# Designing a nanobody against a DUF4258 domain-containing protein

Target, from the Microgenomates group: MKIIYTKHAEEKLGTKEAKKFRITKSKIEIITKKPITQENLATGLVRAFGLVDEFRSLCIVYKKENGKIKIITFFPAEKGRYENKILS

Starting nanobody, numbered sequentially: QVQLQESGGGLVQAGGSLRLSCAASGYTFDEYLSGWYRQAPGKEREFVAAIVLENITAYADSVKGRFTISRDNAKNTVYLQMNSLKPEDTAVYYCAADDLRLFGEDYWGQGTQVTVSS

This is the structural model for those sequences.
């Protein structure tokens, strides 16, 4: 399944926050394909959550349509920050 | 805090059009999901349309091609243009917002009645 990125997501990869957490397209794509959990926000619109490693987590919002995945945005954080909100 | 105020509901004949508005106050964020839901009497609330950023949209199958969601960031307002209305579209329409950074926190408007007569 083809993964493409919005202009917003591409620009966000260049931000200080993304660089601080060393977020790459590879990490985004791994978690998109194998999330710990995911939530359907609307038809074809998904919020996925996963771990980058033992210290970092990543939340990804994407749209699934016509056999493609379009990455809209993502939010890295230290492990634990999102898990309590998402999994509780 | 985020507040959502809906307007534009009313009575319209089948085949007619209405435009709903949802004014947001308390913040302006690039990264929130805006949406419309509706609930007819005796039915569960159902998804109608959503928009994220300015141009990434999703629609329920029952409204595709008839309804259009859009957003005016300068006015911090979300619209639902409803064309070719049917009696089955009769419901209370709710505006909703999800700050994508704040999981599990949804904001809802009070609802506006749309009634489509035969």
């Amino acid at each position: 399944m083809k993964i493409i990125y919005t202009k917003h997501a591409e620009e966000k990869l260049g931000t200080k926050e993304a660089k601080k957490f060393r977020i790459t397209k590879s990490k985004i794509e791994i978690i998109t394909k194998k999330p710990i959990t995911q939530e359907n926000l609307a038809t074809g619109l998904v919020r996925a959550f996963g771990l980058v490693d033992e210290f970092r987590s990543l939340c990804i919002v994407y749209k699934k349509e016509n056999g493609k995945i379009k990455i809209i945005t993502f939010f890295p954080a230290e492990k634990g920050r999102y898990e309590n909100k998402i999994l509780s | 805090q985020v507040q959502l105020q809906e307007s534009g509901g009313g009575l319209v004949q089948a085949g007619g059009s209405l435009r709903l508005s949802c004014a947001a106050s308390g913040y302006t964020f690039d990264e929130y999901l805006s949406g419309w839901y509706r609930q007819a009497p005796g039915k569960e609330r159902e998804f109608v349309a959503a928009i994220v950023l300015e141009n990434i949209t999703a629609y329920a199958d029952s409204v595709k091609g008839r309804f259009t969601i859009s957003r005016d960031n300068a006015k911090n307002t979300v619209y639902l243009q409803m064309n070719s209305l049917k009696p089955e579209d009769t419901a209370v329409y709710y505006c909703a917002a999800d700050d994508l950074r704040l999981f599990g926190e949804d904001y809802w408007g009070q609802g506006t009645q749309v009634t489509v007569s035969s």

All structures and outcomes here are computed rather than measured, with each effect judged by comparing predicted interfaces.

## A50L + A58T + L100D

What follows from making A50L + A58T + L100D in the starting nanobody, our first template? The design ranks far worse, and no reliable complex emerges. In the template, both CDR2 alanines graze target A42, while L100 in CDR3 packs against target V61 and F75. Aspartate probably suits that hydrophobic patch poorly, but any of the three substitutions could be responsible.

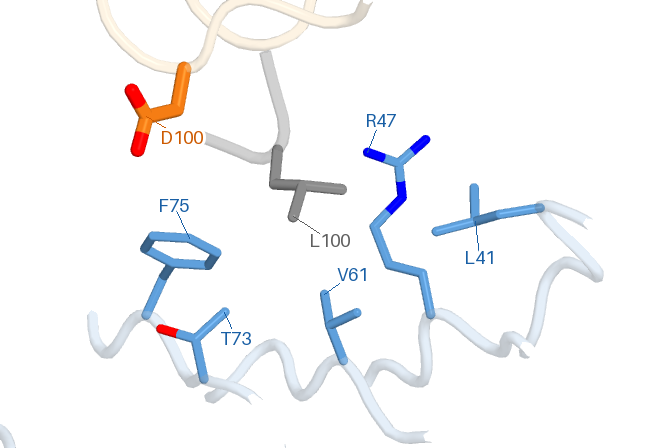
L100D, overlaid on the template's pose near target V61 and F75, with the old side chain gray, the new one orange and target residues blue. Here and below, any dashes link polar atoms that lie close in one sampled model; the text follows the consensus of the predictions, so the two can differ.

## G104K

What does G104K do in CDR3? Predicted binding is essentially unchanged. The glycine brushes target R47 and the lysine brushes target S88, so one marginal contact replaces another. The template stays.

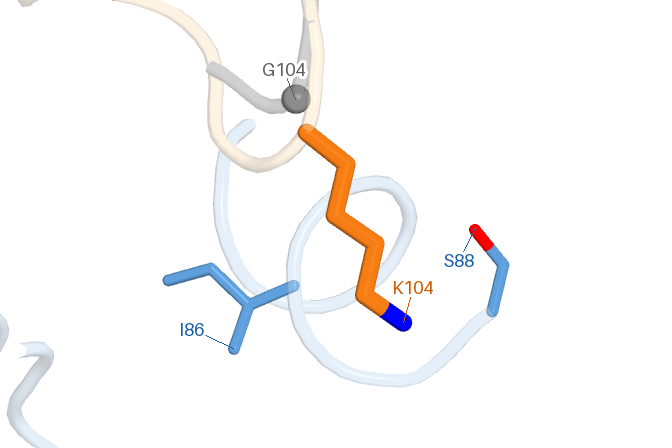
G104K beside target I86 and S88.

## L100Y

How does an aromatic ring fare in L100Y? It is predicted to bind far worse, with no dependable pose. Leucine packs on target V61 and F75, and tyrosine is larger, stiffer and tipped with a hydroxyl. With aspartate also appearing in a rejected design, this site seems to prefer a modest aliphatic side chain.

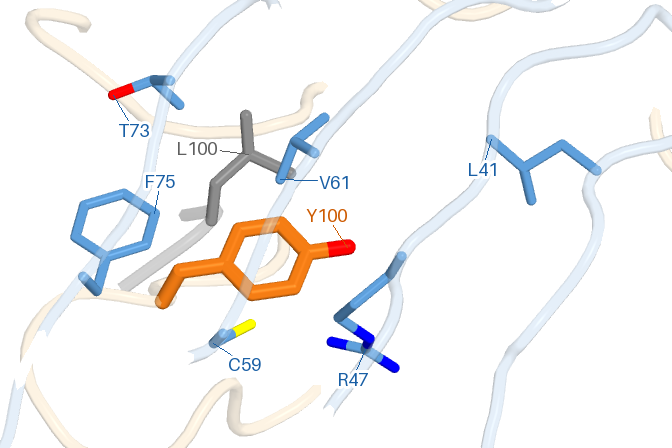
L100Y among target L41, V61, T73 and F75.

## E31D + A58G + F103P

What about three smaller side chains, E31D + A58G + F103P? Together they are expected to reduce affinity. In CDR1, E31 hydrogen-bonds to target H8 and T73, forms a salt bridge with K12 and packs on F75, whereas the shorter aspartate only skims F75. Binder F103 lies against target R47, Y82 and I86, and proline keeps only R47. G58 just grazes target T43. Binder D30 gains packing on target H8, apparently too little to compensate.

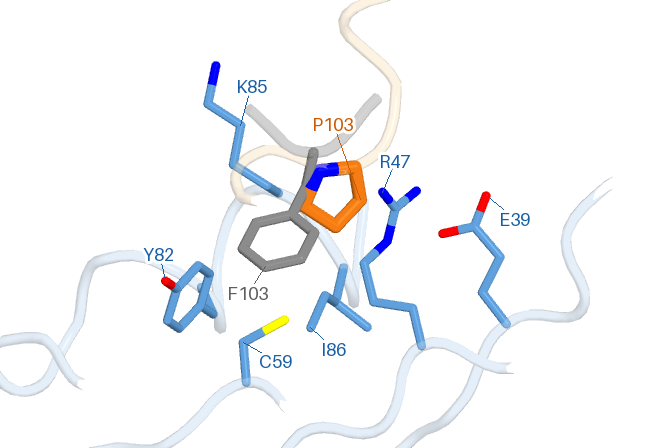
F103P with target R47, Y82, K85 and I86.

## G104H

Does G104H make a difference? It ranks about level with the template. Histidine swaps glycine's faint contact with target R47 for faint ones with E39 and K85. Binder F103 also gains packing on target K85, without evident benefit.

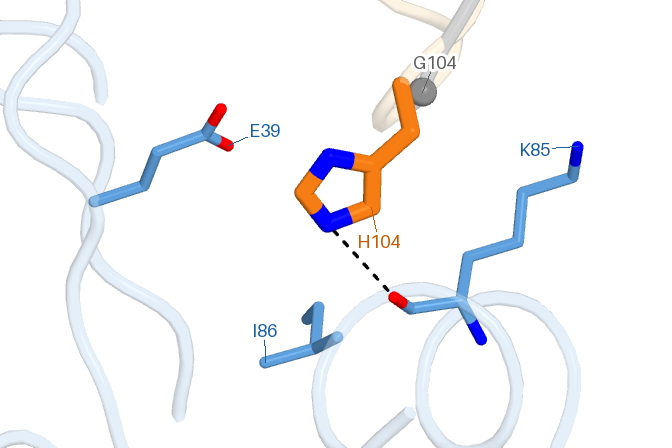
G104H near target E39, K85 and I86.

## A50V + I56M + Y59W

How does CDR2 respond to A50V + I56M + Y59W? The design is predicted to bind far worse and cannot be placed with confidence. Template I56 packs on target I72, while A50 and Y59 lightly touch target A42 and T43, respectively. Added bulk or the loss of isoleucine's branched shape might disturb the fit, but the effects cannot be separated.

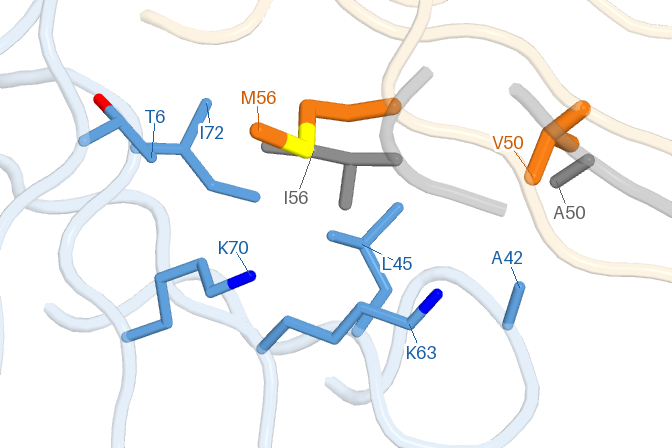
I56M and A50V with target A42, L45, K63 and I72.

## L33T

What happens with L33T in CDR1? It is predicted to diminish binding. Leucine packs on target L41 and L45, while the smaller, more polar threonine merely grazes T43. Binder V52 and A58 now pack on target T43, but binder T57 loses its backbone hydrogen bond to target K63. Removing hydrophobic packing here seems to shift CDR2 as well.

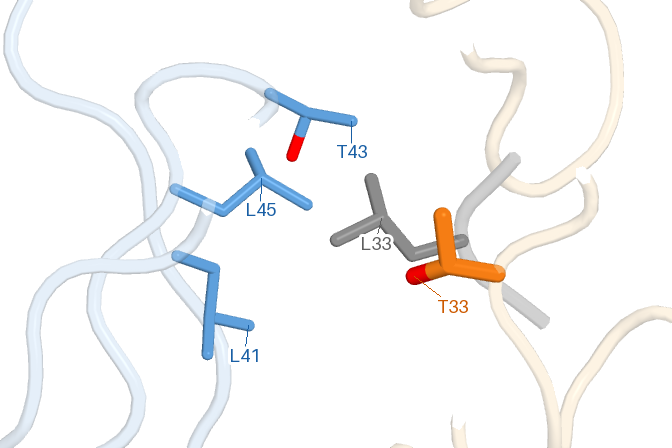
L33T with target L41, T43 and L45.

## E31F + V52T + L102N

Where does E31F + V52T + L102N leave us? This design ranks worse, and its pose is uncertain. Phenylalanine cannot make glutamate's polar bonds to target H8, K12 and T73, and threonine puts a hydroxyl where V52 packs on target I72. Either could cost something. Binder L102 only skims target K85, though its replacement may matter too.

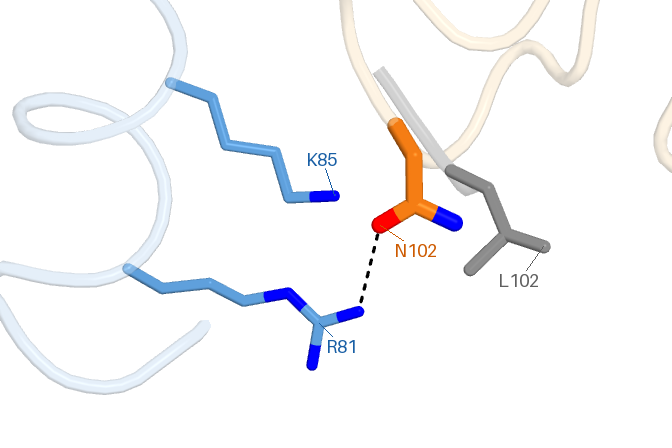
L102N near target R81 and K85.

## L33P

And what of L33P? It is expected to reduce affinity sharply, and the model finds no convincing arrangement. Proline probably cannot reach target L41 and L45 as leucine does. It also restricts the backbone and removes an amide hydrogen, which may distort CDR1.

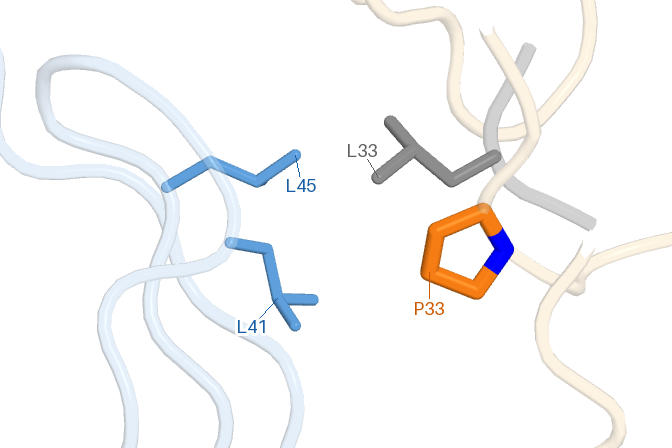
L33P beside target L41 and L45.

## A50F + L102S + F103Y

How does A50F + L102S + F103Y compare? It is predicted to bind worse, without a trustworthy pose. It places a ring where alanine grazes target A42, shrinks the leucine near target K85, and adds a hydroxyl to the ring packed on target R47, Y82 and I86. Every design that enlarges binder A50 has fared poorly, but always alongside other substitutions, so crowding is only a suspicion.

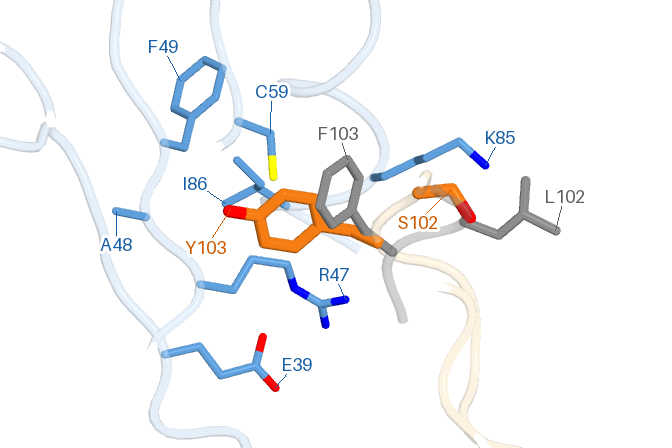
F103Y and L102S with target R47, K85 and I86.

## A58V + D98V + F103P

What comes of A58V + D98V + F103P? The design ranks better and becomes the template. V58 packs on target K63, which alanine only brushed, plausibly using the lysine's hydrocarbon stem. V98 gives up aspartate's salt bridge with target R47 and makes no lasting contact. P103 packs on target K85, in place of phenylalanine's contacts with R47, Y82 and I86. F103P also appeared in a weaker design, so the gain can only be credited to this combination.

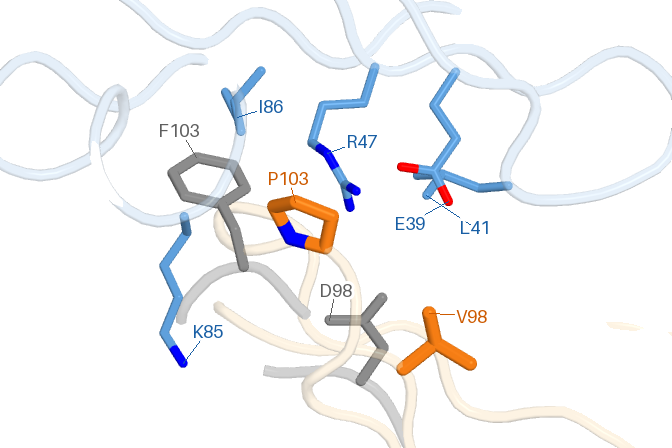
F103P and D98V near target R47, K85 and I86, with the old binder overlaid on the new pose.

## S34N + N55D + G104K

Does S34N + N55D + G104K move the new template? Expected affinity stays about the same, and the substitutions are not kept. Binder positions 34 and 55 make no steady contact before or after. K104 adds a hydrogen bond to the backbone of target S88, with no net gain for the trio.

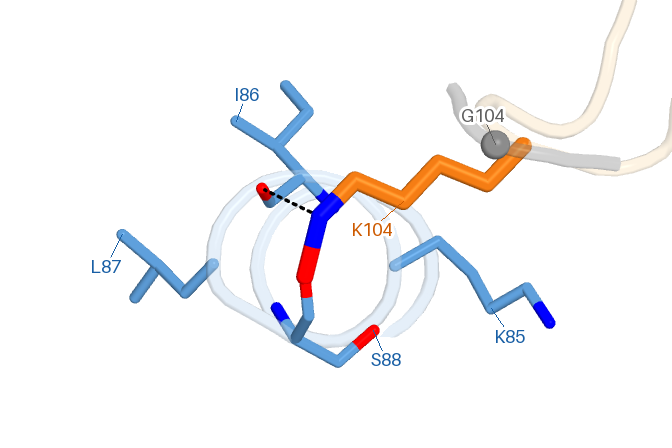
G104K with target K85, I86, L87 and S88.

## L33I

What if leucine gives way to its isomer, in L33I? The design is predicted to bind far worse. The contacts do not explain this: L33 now only grazes target L41, A42 and L45, whereas isoleucine packs on L41 and L45. Isoleucine, threonine and proline all carry bulk close to the backbone, so this position may need leucine's particular shape.

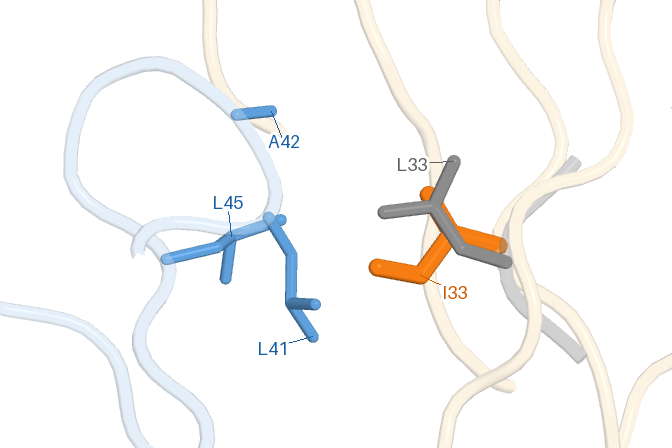
L33I with target L41, A42 and L45.

## G104K

How does G104K fare alone on this template? It ranks about the same and is set aside. Glycine has no steady contact, and lysine again hydrogen-bonds to the backbone of target S88. That bond at the target's C-terminus apparently adds little by itself.

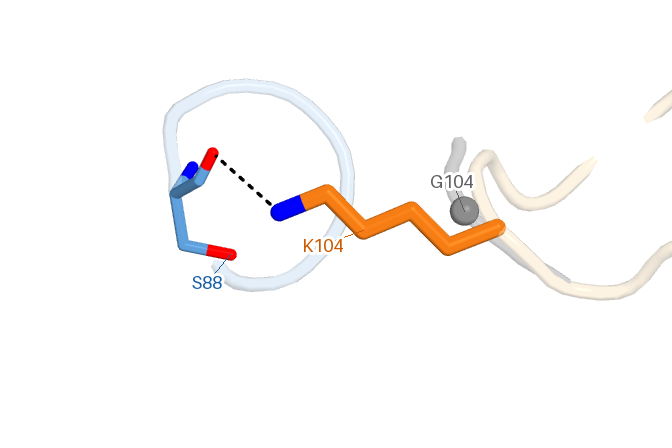
G104K next to target S88.

## E31D

What does E31D do by itself? Predicted binding hardly moves, so glutamate stays. In this template E31 has already lost its polar bonds and only skims target F75, as does aspartate. Shortening it therefore seems to remove little, although it could have mattered in the starting design.

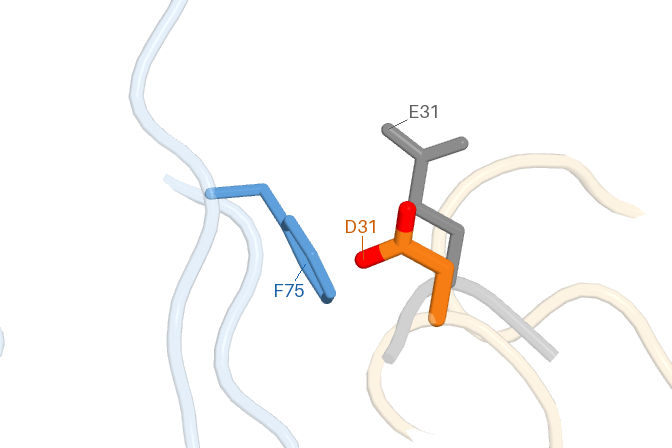
E31D near target F75.

## D99S

What is the effect of removing a CDR3 charge with D99S? It is predicted to boost binding, and the design becomes the template. Both residues hydrogen-bond to target R47 through their backbone, so that contact needs no carboxylate. The new contact lies elsewhere, a hydrogen bond from framework Y37 to the backbone of target L41. A small, neutral serine may let the nanobody settle more closely.

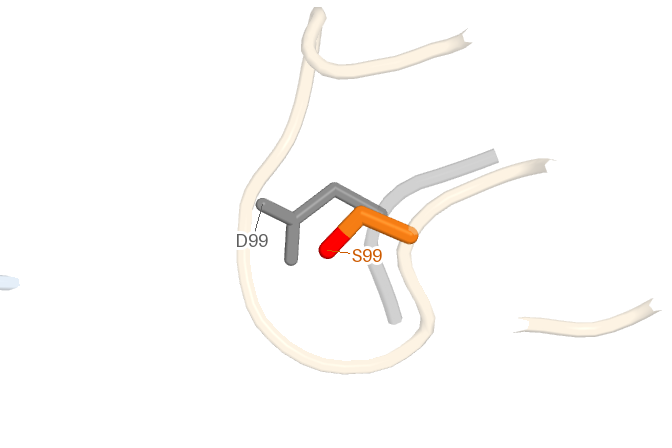
D99S, with no target residue close enough to be drawn.

## G104K

What does G104K do with S99 in place? Now it is expected to enhance affinity, and it is kept. Where glycine has no steady contact, lysine hydrogen-bonds to the backbone of target I86 and S88 and packs on I86. Binder L102 gains a backbone hydrogen bond to target R47, P103 moves its packing from target R47 to Y82, and binder R101 lets go of Y82. Since G104K made no clear difference before D99S, serine probably helps position the loop so that lysine can engage.

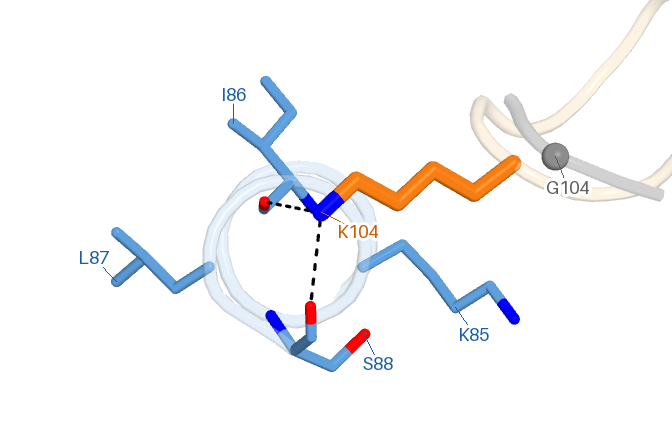
G104K alongside target K85, I86, L87 and S88.

## The resulting design

The best design carries A58V + D98V + D99S + F103P + G104K. It ranks far better than the start, and its predicted interface is confident.

Final sequence: QVQLQESGGGLVQAGGSLRLSCAASGYTFDEYLSGWYRQAPGKEREFVAAIVLENITVYADSVKGRFTISRDNAKNTVYLQMNSLKPEDTAVYYCAAVSLRLPKEDYWGQGTQVTVSS

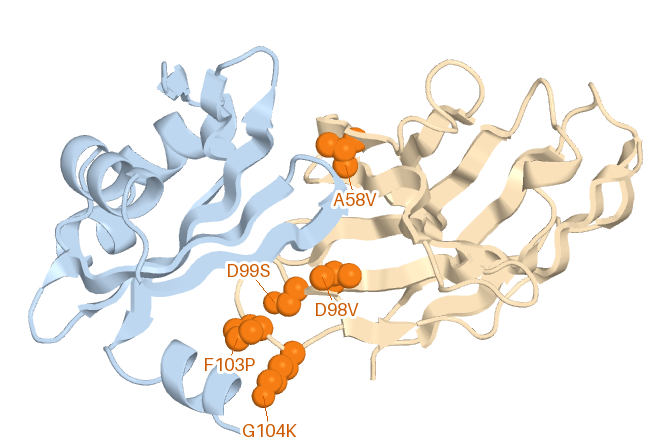
The final complex, with the target pale blue, the binder pale orange and the side chains that differ from the start as orange spheres.

## What this target wants

The predictions favor hydrophobic side chains of the right shape on the target's strands. The clearest cases are binder L33 on target L41 and binder L100 on target V61 and F75. Around them, binder F47 covers target A42 and T43, V52 meets L45, L53 and I56 pack on I72, V58 leans on K63, and R101 rests on F75.

The favored polar contacts mostly involve backbone: binder Y37 with target L41, T57 with K63, and S99 and L102 with R47. Position 99 does better with neutral serine than with aspartate, and the salt bridge from position 98 appears dispensable. At the target's C-terminal end, the predictions favor lysine at binder position 104, reaching I86 and S88, but only once S99 is present. Beside it, binder L102 and P103 pack on target Y82 and K85, and binder E105 forms a salt bridge with K85.

The predictions argue against threonine, proline or isoleucine at binder position 33 and tyrosine at 100. Aspartate at 100 and larger residues at 50 are also suspect, though they were tried only in combinations.